Mutating a nanobody against an SHSP domain-containing protein from Actinomycetota

Target sequence: MMADGFNPQEMIDRFRERAEAVKKRNLPAVGGEERRLFIEQAERDFMDFSIISDASATLENGILTLSIDLRPPDSQSGEQG

Starting nanobody (VHH): QVQLQESGGGLVQAGGSLRLSCAASGTLLIYFSSGWYRQAPGKEREFVATIKSGGGTNYADSVKGRFTISRDNAKNTVYLQMNSLKPEDTAVYYCAVKSIFARGGSLEDVYWGQGTQVTVSS

Folding the sequences together gives this model.
Amino acid sequence: MMADGFNPQEMIDRFRERAEAVKKRNLPAVGGEERRLFIEQAERDFMDFSIISDASATLENGILTLSIDLRPPDSQSGEQG
Amino acid sequence: QVQLQESGGGLVQAGGSLRLSCAASGTLLIYFSSGWYRQAPGKEREFVATIKSGGGTNYADSVKGRFTISRDNAKNTVYLQMNSLKPEDTAVYYCAVKSIFARGGSLEDVYWGQGTQVTVSS
């Protein structure tokens, strides 16, 4: 029987759920500074959760590695831009 | 504190081309809708092109087939390639990034750049 149930993909999937949930937060109705700060915090959360939700994960000998490639999906054959 | 820096505007003859760039900081454009609007003197700011977080694009009818929006996620930059320019394309072009709370065509909760002038002479 395999050891316990930590699954990196399940953690990553929970971050995808968190990113989507940020969009459903109740936006303050009116009020310059508080509304602005709320939006800034929400968007920081959304971005951080989205980045992690796009990770590839490996777990080898107790080392969890998350790799996030934000490059466009074009060819890497040339080093020139 | 999203900041947008536009560049690439200038004077060009009709039929010419320009490429506008908008470099973003404080956010990652891959996760947000961004785009371009323009405003000619005495007119309202109007939609030009948008690129969604998933890569889908949309264009105003007046620029379809001539303008192309694209995004370089590694450089966190959105571009507007403008070909076959006409004098009526003369305007200040604004980079825009929509917050996750922005609604469809509303201009509320949108981050704006300072604008770059494009002038097309006949």

The starting nanobody sat on a helical face of the target. CDR1 covered target residues from Glu43 to Asp54, while CDR3 reached Lys23, Leu27 and the stretch from Arg35 to Phe46. Numbering is sequential along each chain, not an antibody scheme. All structures and binding effects here were computed, not measured, and may be mistaken. Each variant was made from the template, meaning the best design so far, and compared with it. Mutations were always in the nanobody, and were kept only where I say so.

1. Leucine 28 to phenylalanine, tyrosine 31 to serine and phenylalanine 32 to tyrosine in CDR1, with tyrosine 111 to asparagine in CDR3, made binding less likely, by the model. No reliable pose emerged. Leu28 had rested on target Met47 and Ile51, and Phe32 on Glu43 and Phe46. Tyr31 had hydrogen-bonded to target Ser50 and Asp54, and Tyr111 to Glu43. The shorter replacements for those tyrosines probably could not reach.

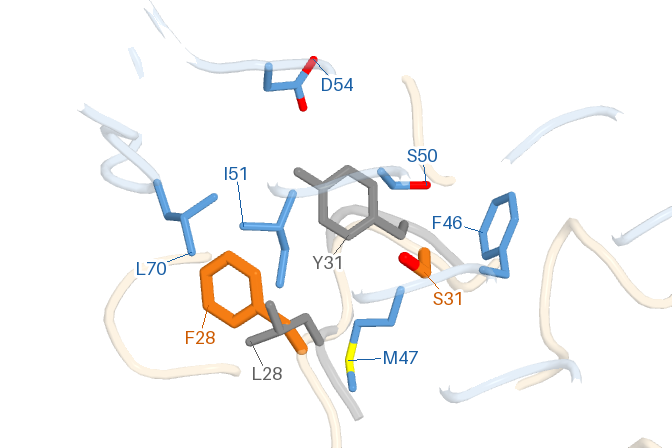
Tyrosine 31 to serine and leucine 28 to phenylalanine, overlaid on the earlier pose near target Met47, Ile51 and Asp54, with old side chains gray, new ones orange and target residues blue. These views use one predicted model apiece and draw its polar contacts as dashes; the description keeps to bonds found in a majority of the models.

2. With isoleucine 100 to tyrosine and aspartate 109 to tyrosine, both in CDR3, the model rated binding less likely and gave no dependable pose. Ile100 had fitted against target Lys23, Glu43 and Phe46, where a ring may have been too bulky. Tyrosine also could not reproduce the salt bridge from Asp109 to target Arg35.

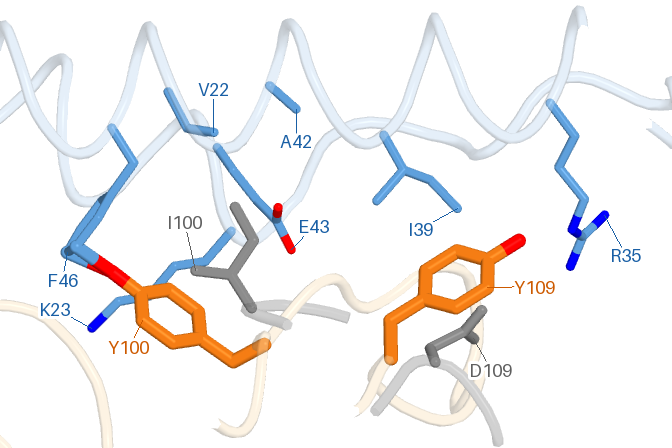
Isoleucine 100 to tyrosine and aspartate 109 to tyrosine, with target Arg35, Glu43 and Phe46.

3. Isoleucine 30 to arginine and phenylalanine 32 to methionine, both in CDR1, made binding more likely, by the model. Ile30 had no stable contact, whereas the long, positive Arg30 formed a salt bridge with target Asp54, a plausible source of the gain. Met32 traded target Glu43 and Phe46 for Met47, and the nanobody's Tyr31 packed more widely along the helix. This became the template.

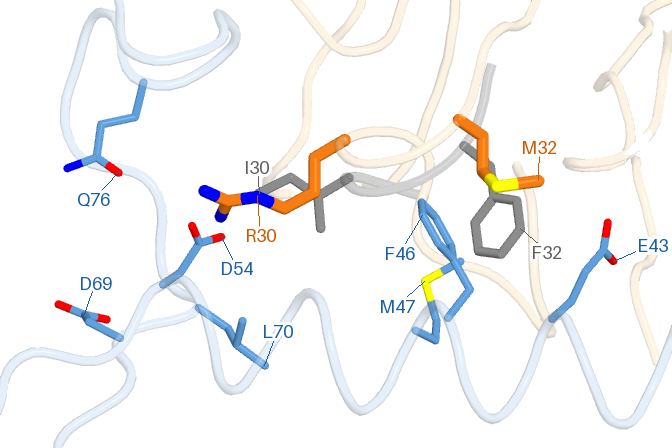
Isoleucine 30 to arginine and phenylalanine 32 to methionine, with target Phe46, Met47 and Asp54.

4. Glycine 54 to lysine in CDR2 and isoleucine 100 to threonine in CDR3 gave a variant much less likely to bind, by the model. It could not be placed with confidence. Gly54 had made no lasting contact, but Ile100 had lain against target Ala42, Glu43 and Phe46. Threonine, smaller and more polar, probably suited that patch poorly.

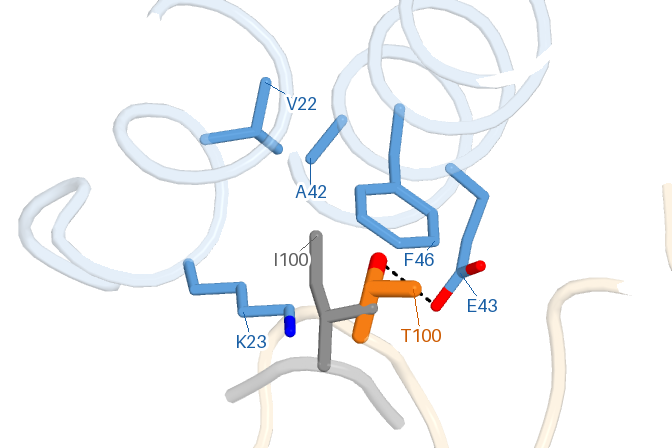
Isoleucine 100 to threonine, with target Ala42, Glu43 and Phe46.

5. After glycine 54 to tryptophan in CDR2 and phenylalanine 101 to tryptophan in CDR3, predicted binding was far less likely. The nanobody docked differently. Trp101 left the hydrophobic patch around target Leu27, Ile39 and Ala42 for Leu70, Arg71 and Pro72, while Trp54 landed near Val22 and Phe46. Both big rings found partners, but at the cost of the original arrangement.

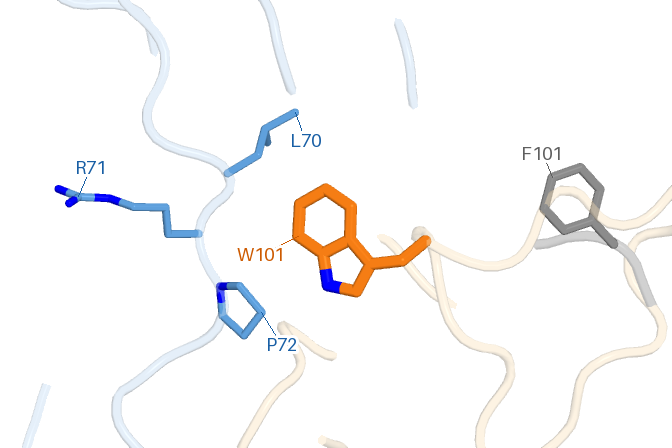
Phenylalanine 101 to tryptophan, with the old binder overlaid on the new pose beside target Leu70, Arg71 and Pro72.

6. Isoleucine 51 to arginine in CDR2 and aspartate 109 to arginine in CDR3 raised the modelled likelihood of binding. Their own contacts did not explain it: Arg51 only grazed target Pro73, and Arg109 swapped a salt bridge with target Arg35 for a like-charge approach. The benefit may have been indirect, since the nanobody's Arg30 gained hydrogen bonds to the backbone of target Leu70 and Pro72, and framework Asn73 met target Arg71. Both mutations were kept.

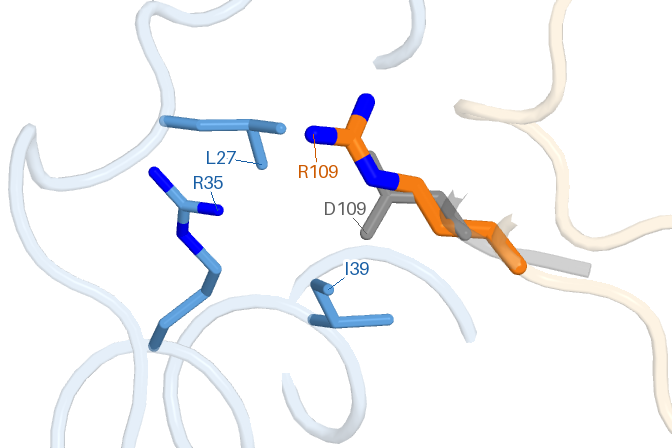
Aspartate 109 to arginine, with target Leu27, Arg35 and Ile39.

7. Arginine 30 to lysine in CDR1 and isoleucine 100 to proline in CDR3 left the nanobody less likely to bind, by the model. The pose moved. Lys30 held the target's Leu70 and Pro72 backbone but lost Asp54, suggesting that arginine's broader head served both sites better. Pro100 still touched target Phe46 but lost the backbone hydrogen bond to Glu43, consistent with proline having no amide hydrogen.

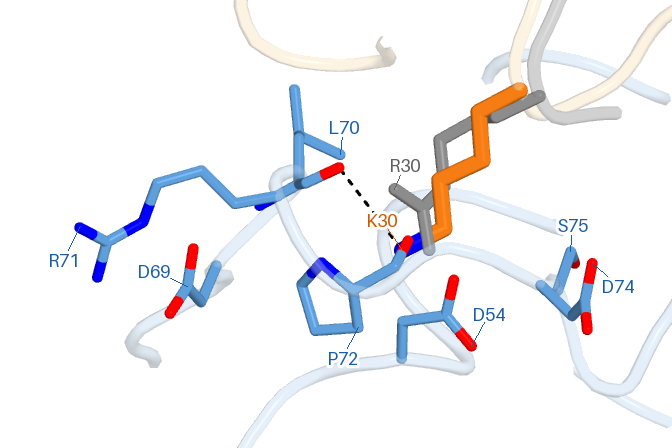
Arginine 30 to lysine, with target Asp54, Leu70 and Pro72.

8. For phenylalanine 101 to glycine and tyrosine 111 to alanine, both in CDR3, the model judged binding much less likely. No credible pose remained. Phe101 had covered target Lys23, Leu27, Ile39 and Ala42, and Tyr111 had packed against and hydrogen-bonded to target Glu43. Removing both rings presumably took away much of the loop's grip.

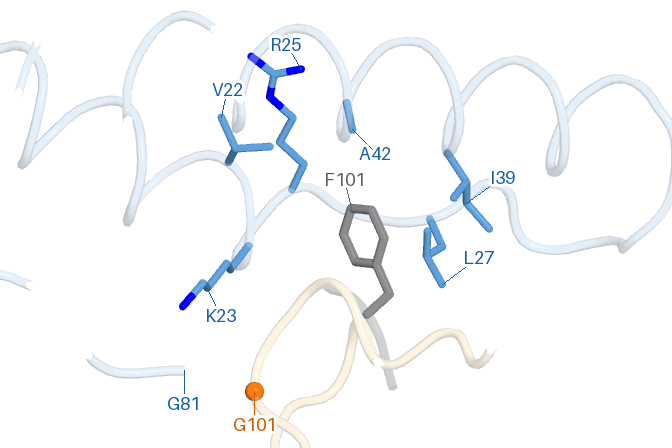
Phenylalanine 101 to glycine, overlaid on the earlier pose near target Leu27, Ile39 and Ala42.

9. Serine 99 to lysine and tyrosine 111 to histidine, both in CDR3, lowered the predicted chance of binding. Ser99 had hydrogen-bonded to target Glu43. Lysine might have paired with that acid, but instead lay on target Phe46, near the like-charged Lys23. The smaller His111 kept the hydrogen bond to target Glu43 without tyrosine's packing.

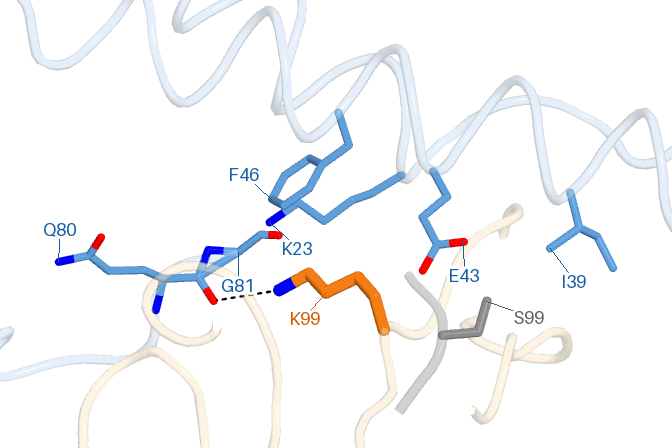
Serine 99 to lysine, with target Lys23, Glu43 and Phe46.

10. This variant combined methionine 32 to phenylalanine in CDR1, serine 53 to glycine in CDR2, and isoleucine 100 to valine and arginine 109 to asparagine in CDR3. By the model, it was less likely to bind. Val100 preserved isoleucine's contacts, Phe32 touched target Phe46 in place of Met47, and Asn109 brushed target Leu27 and Ile39. The likelier costs were lost hydrogen bonds to the target backbone, from position 53 to Glu79 and from Tyr31 to Ser50.

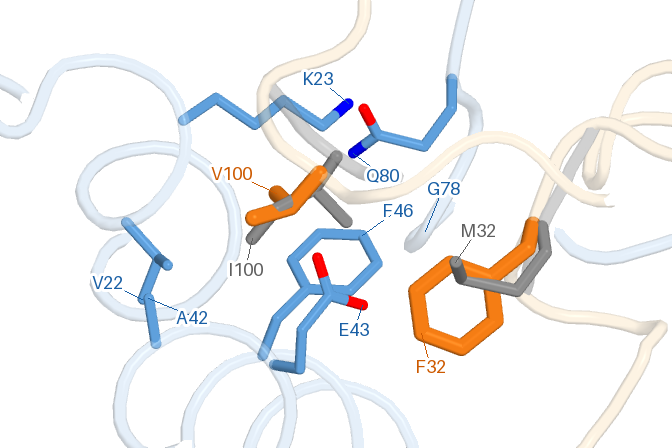
Isoleucine 100 to valine and methionine 32 to phenylalanine, with target Glu43 and Phe46.

11. Arginine 30 to glycine and tyrosine 31 to histidine in CDR1, serine 53 to lysine in CDR2 and serine 99 to phenylalanine in CDR3 made modelled binding far less likely. The pose was too uncertain to read. Arg30 and Tyr31 had both engaged target Asp54 and Leu70, while the serines had hydrogen-bonded to target Glu79 and Glu43. So many polar anchors changed that none could be singled out.

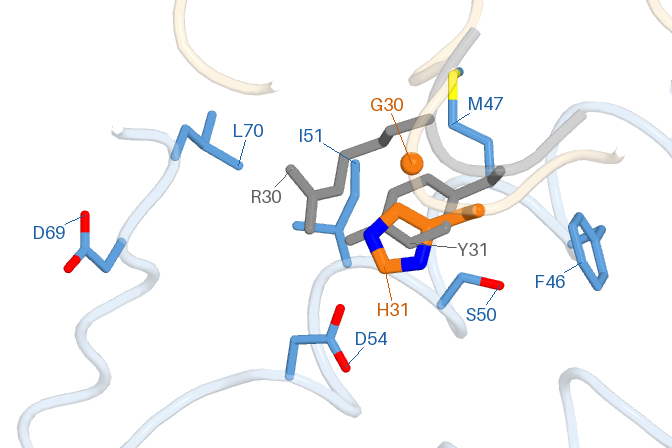
Tyrosine 31 to histidine and arginine 30 to glycine, with target Ser50, Asp54 and Leu70.

12. Glycine 55 to glutamate in CDR2 and tyrosine 111 to phenylalanine in CDR3 sharply reduced the likelihood of binding, by the model. Position 55 had no steady partner before or after. Phe111, lacking the hydroxyl, lost target Glu43, which paired with the nanobody's Arg109 instead. The pose shifted and Arg30 let go of target Leu70 and Pro72, so that hydroxyl may have helped position the whole nanobody.

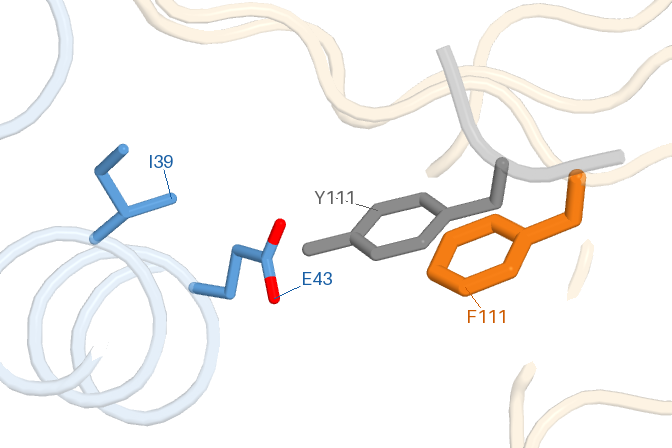
Tyrosine 111 to phenylalanine, with target Ile39 and Glu43.

13. With threonine 27 to isoleucine and leucine 28 to glycine in CDR1, arginine 51 to serine in CDR2 and phenylalanine 101 to tryptophan in CDR3, the model found binding much less likely. It settled on no clear pose. Thr27 and Arg51 had been marginal contacts. More plausibly, glycine uncovered target Met47 and Ile51, and tryptophan was too large for the patch by target Ile39.

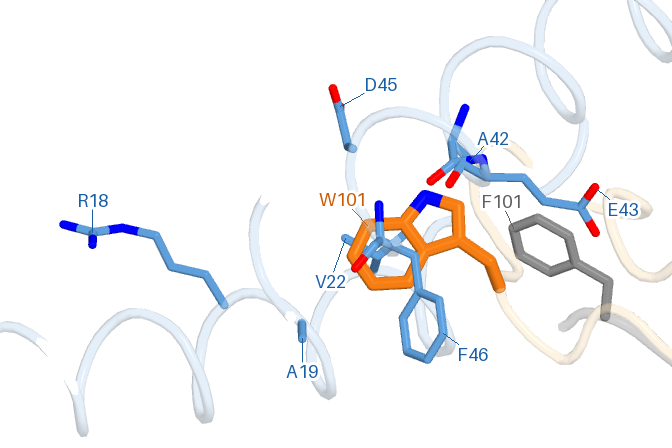
Phenylalanine 101 to tryptophan, overlaid on the earlier pose near target Val22, Ala42 and Phe46.

14. Arginine 30 to glutamate and tyrosine 31 to phenylalanine in CDR1, arginine 51 to leucine in CDR2 and isoleucine 100 to tyrosine in CDR3 produced a design far less likely to bind, by the model. No trustworthy pose was found. Glutamate would be expected to repel target Asp54, Arg30's former partner, and phenylalanine lacked Tyr31's hydrogen-bonding hydroxyl. Position 100 also took on a bulky ring.

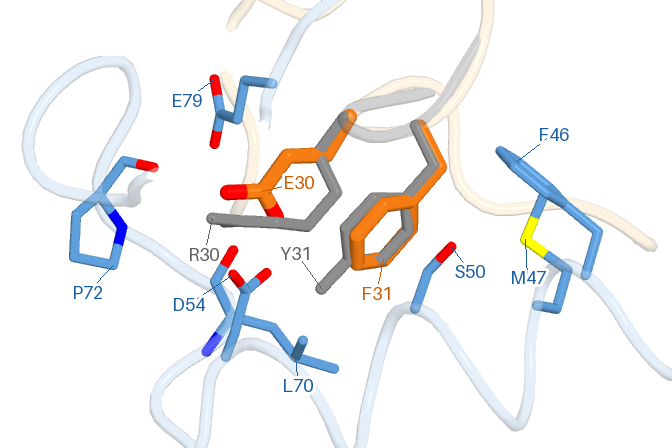
Tyrosine 31 to phenylalanine and arginine 30 to glutamate, with target Ser50, Asp54 and Leu70.

15. Threonine 27 to leucine in CDR1 and isoleucine 100 to tyrosine in CDR3 cut the predicted chance of binding steeply. The new leucine packed on target Met47, which threonine had only skimmed. In a shifted pose, however, Tyr100 left target Glu43 and Phe46 for Ile39 and Ala42, and the nanobody's Phe101 lost target Leu27 and Ile39. The tyrosine seemed to have crowded out its neighbour.

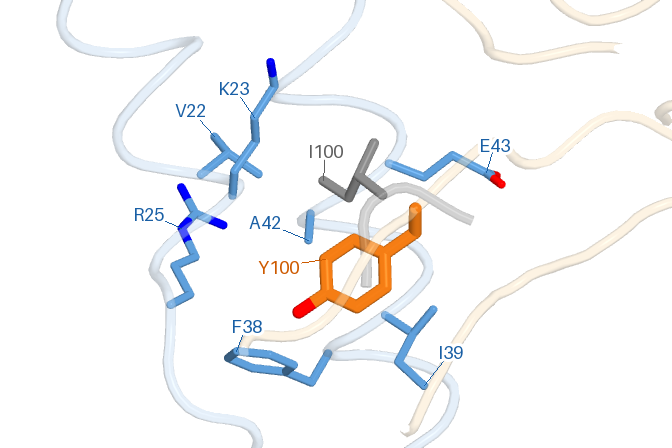
Isoleucine 100 to tyrosine, with target Ile39, Ala42 and Glu43.

16. Following threonine 27 to glutamate in CDR1 and arginine 51 to tyrosine in CDR2, binding was less likely, by the model. Glu27 packed on target Met47, and Tyr51 lost arginine's faint contact with target Pro73. The pose slipped, and Ile100 lost its backbone hydrogen bond to target Glu43. Putting another acid near that glutamate may have been the trouble.

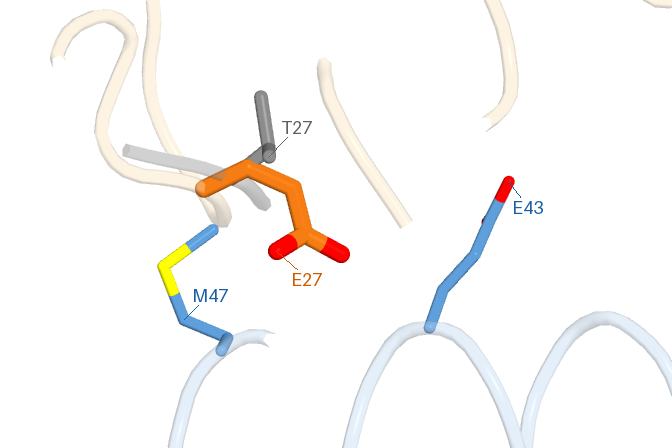
Threonine 27 to glutamate, with target Glu43 and Met47.

17. Threonine 27 to glutamine and methionine 32 to phenylalanine in CDR1, with phenylalanine 101 to tyrosine and alanine 102 to asparagine in CDR3, made the nanobody more likely to bind, by the model. Neutral Gln27 hydrogen-bonded to target Glu43, and Phe32 returned to Glu43 and Phe46. Tyr101 kept phenylalanine's packing and added a hydrogen bond to the backbone of target Val22. Position 102 still had no steady partner. The new hydrogen bonds probably helped, though no mutation was tested alone. All four entered the template.

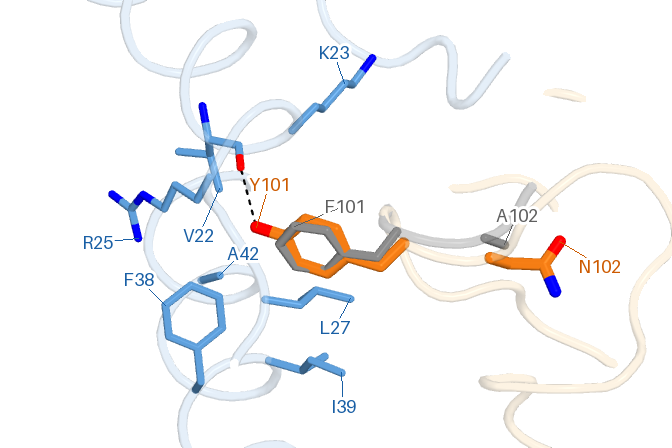
Phenylalanine 101 to tyrosine and alanine 102 to asparagine, with target Val22, Leu27 and Ile39.

18. Glutamine 27 to threonine in CDR1, serine 53 to proline in CDR2, and tyrosine 101 to phenylalanine and arginine 109 to asparagine in CDR3 made predicted binding less likely. The reversions at 27 and 101 removed the hydrogen bonds to target Glu43 and Val22, and Pro53 lost serine's bonds to the backbone of target Gly78 and Glu79. Asn109 only brushed target Leu27 and Ile39, where arginine had packed. Relief from the like charge of target Arg35 apparently did not compensate.

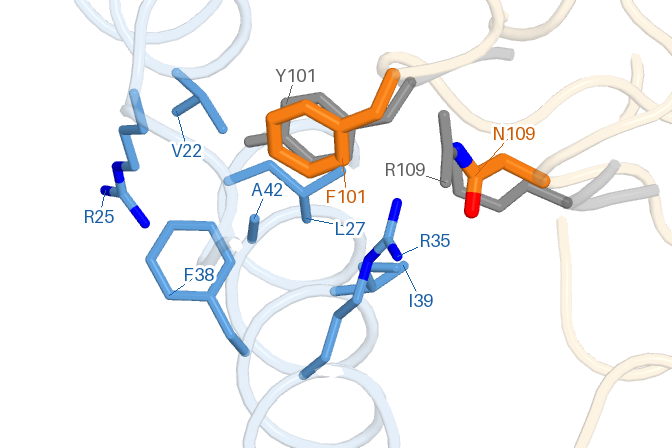
Tyrosine 101 to phenylalanine and arginine 109 to asparagine, with target Val22, Leu27, Arg35 and Ile39.

19. Glycine 54 to alanine and glycine 55 to isoleucine in CDR2, with isoleucine 100 to lysine and tyrosine 111 to phenylalanine in CDR3, left binding much less likely, by the model. The pose shifted, and position 54 lost its backbone hydrogen bond to target Glu79. Lys100 formed a salt bridge with that acid, but Lys100, Phe111 and Gln27 all lost their hydrogen bonds to target Glu43, which probably mattered more.

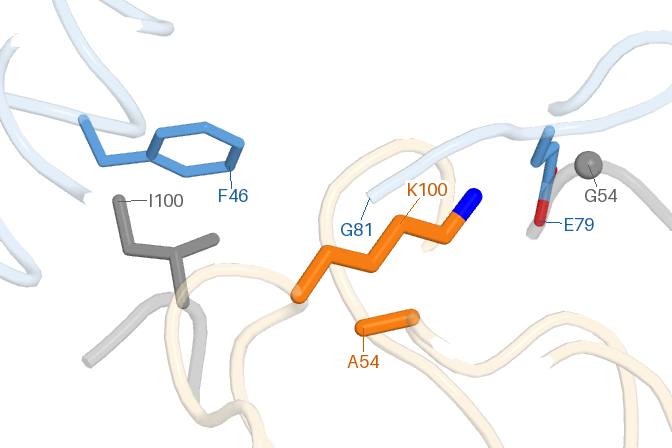
Isoleucine 100 to lysine and glycine 54 to alanine, with the old binder overlaid on the new pose beside target Phe46 and Glu79.

The best design was variant 17. The model rated it far more likely to bind than the start, with moderate confidence in the interface. It carried Gln27, Arg30, Arg51, Tyr101, Asn102 and Arg109, with position 32 back at phenylalanine.

Final nanobody: QVQLQESGGGLVQAGGSLRLSCAASGQLLRYFSSGWYRQAPGKEREFVATRKSGGGTNYADSVKGRFTISRDNAKNTVYLQMNSLKPEDTAVYYCAVKSIYNRGGSLERVYWGQGTQVTVSS

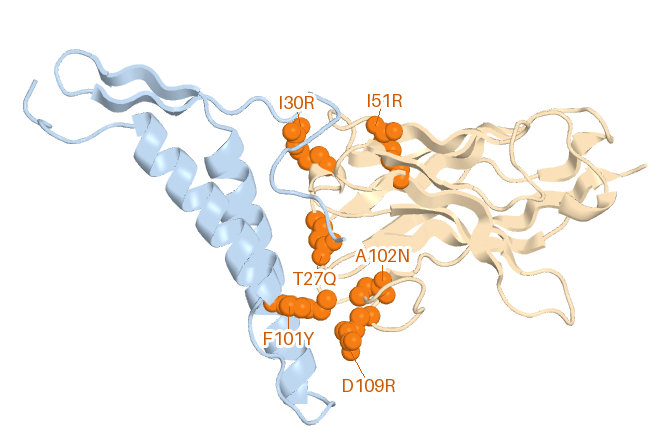
The whole final complex, with the target pale blue, the nanobody pale orange and side chains that differ from the start as orange spheres.

Because mutations always came in groups, the preferences at single positions are inferences. The predictions favored surrounding target Glu43 with neutral hydrogen-bonding partners: Gln27, Ser99, Tyr111 and the backbone of Ile100. At the other end of the helix, they favored Arg30 and Tyr31 on target Asp54, with the arginine also holding the Leu70 and Pro72 backbone.

The favored packing came from Leu28 on target Met47 and Ile51, and Phe32 and a compact, hydrophobic Ile100 on target Phe46. Position 101 suited a single aromatic ring against target Leu27, Ile39 and Ala42, preferably tyrosine, which also bonded to Val22. In CDR2, small Ser53 and Gly54 lay along the target's tail, beside a salt bridge from Lys52 to target Glu79.

The predictions argued against tyrosine or proline at 100, tryptophan or glycine at 101, acids at 27 or 30, larger residues in place of glycines 54 and 55, and losing the hydroxyl at 31 or 111. They did not require a salt bridge to target Arg35, and they did not reward new contacts that came with displacing the established ones.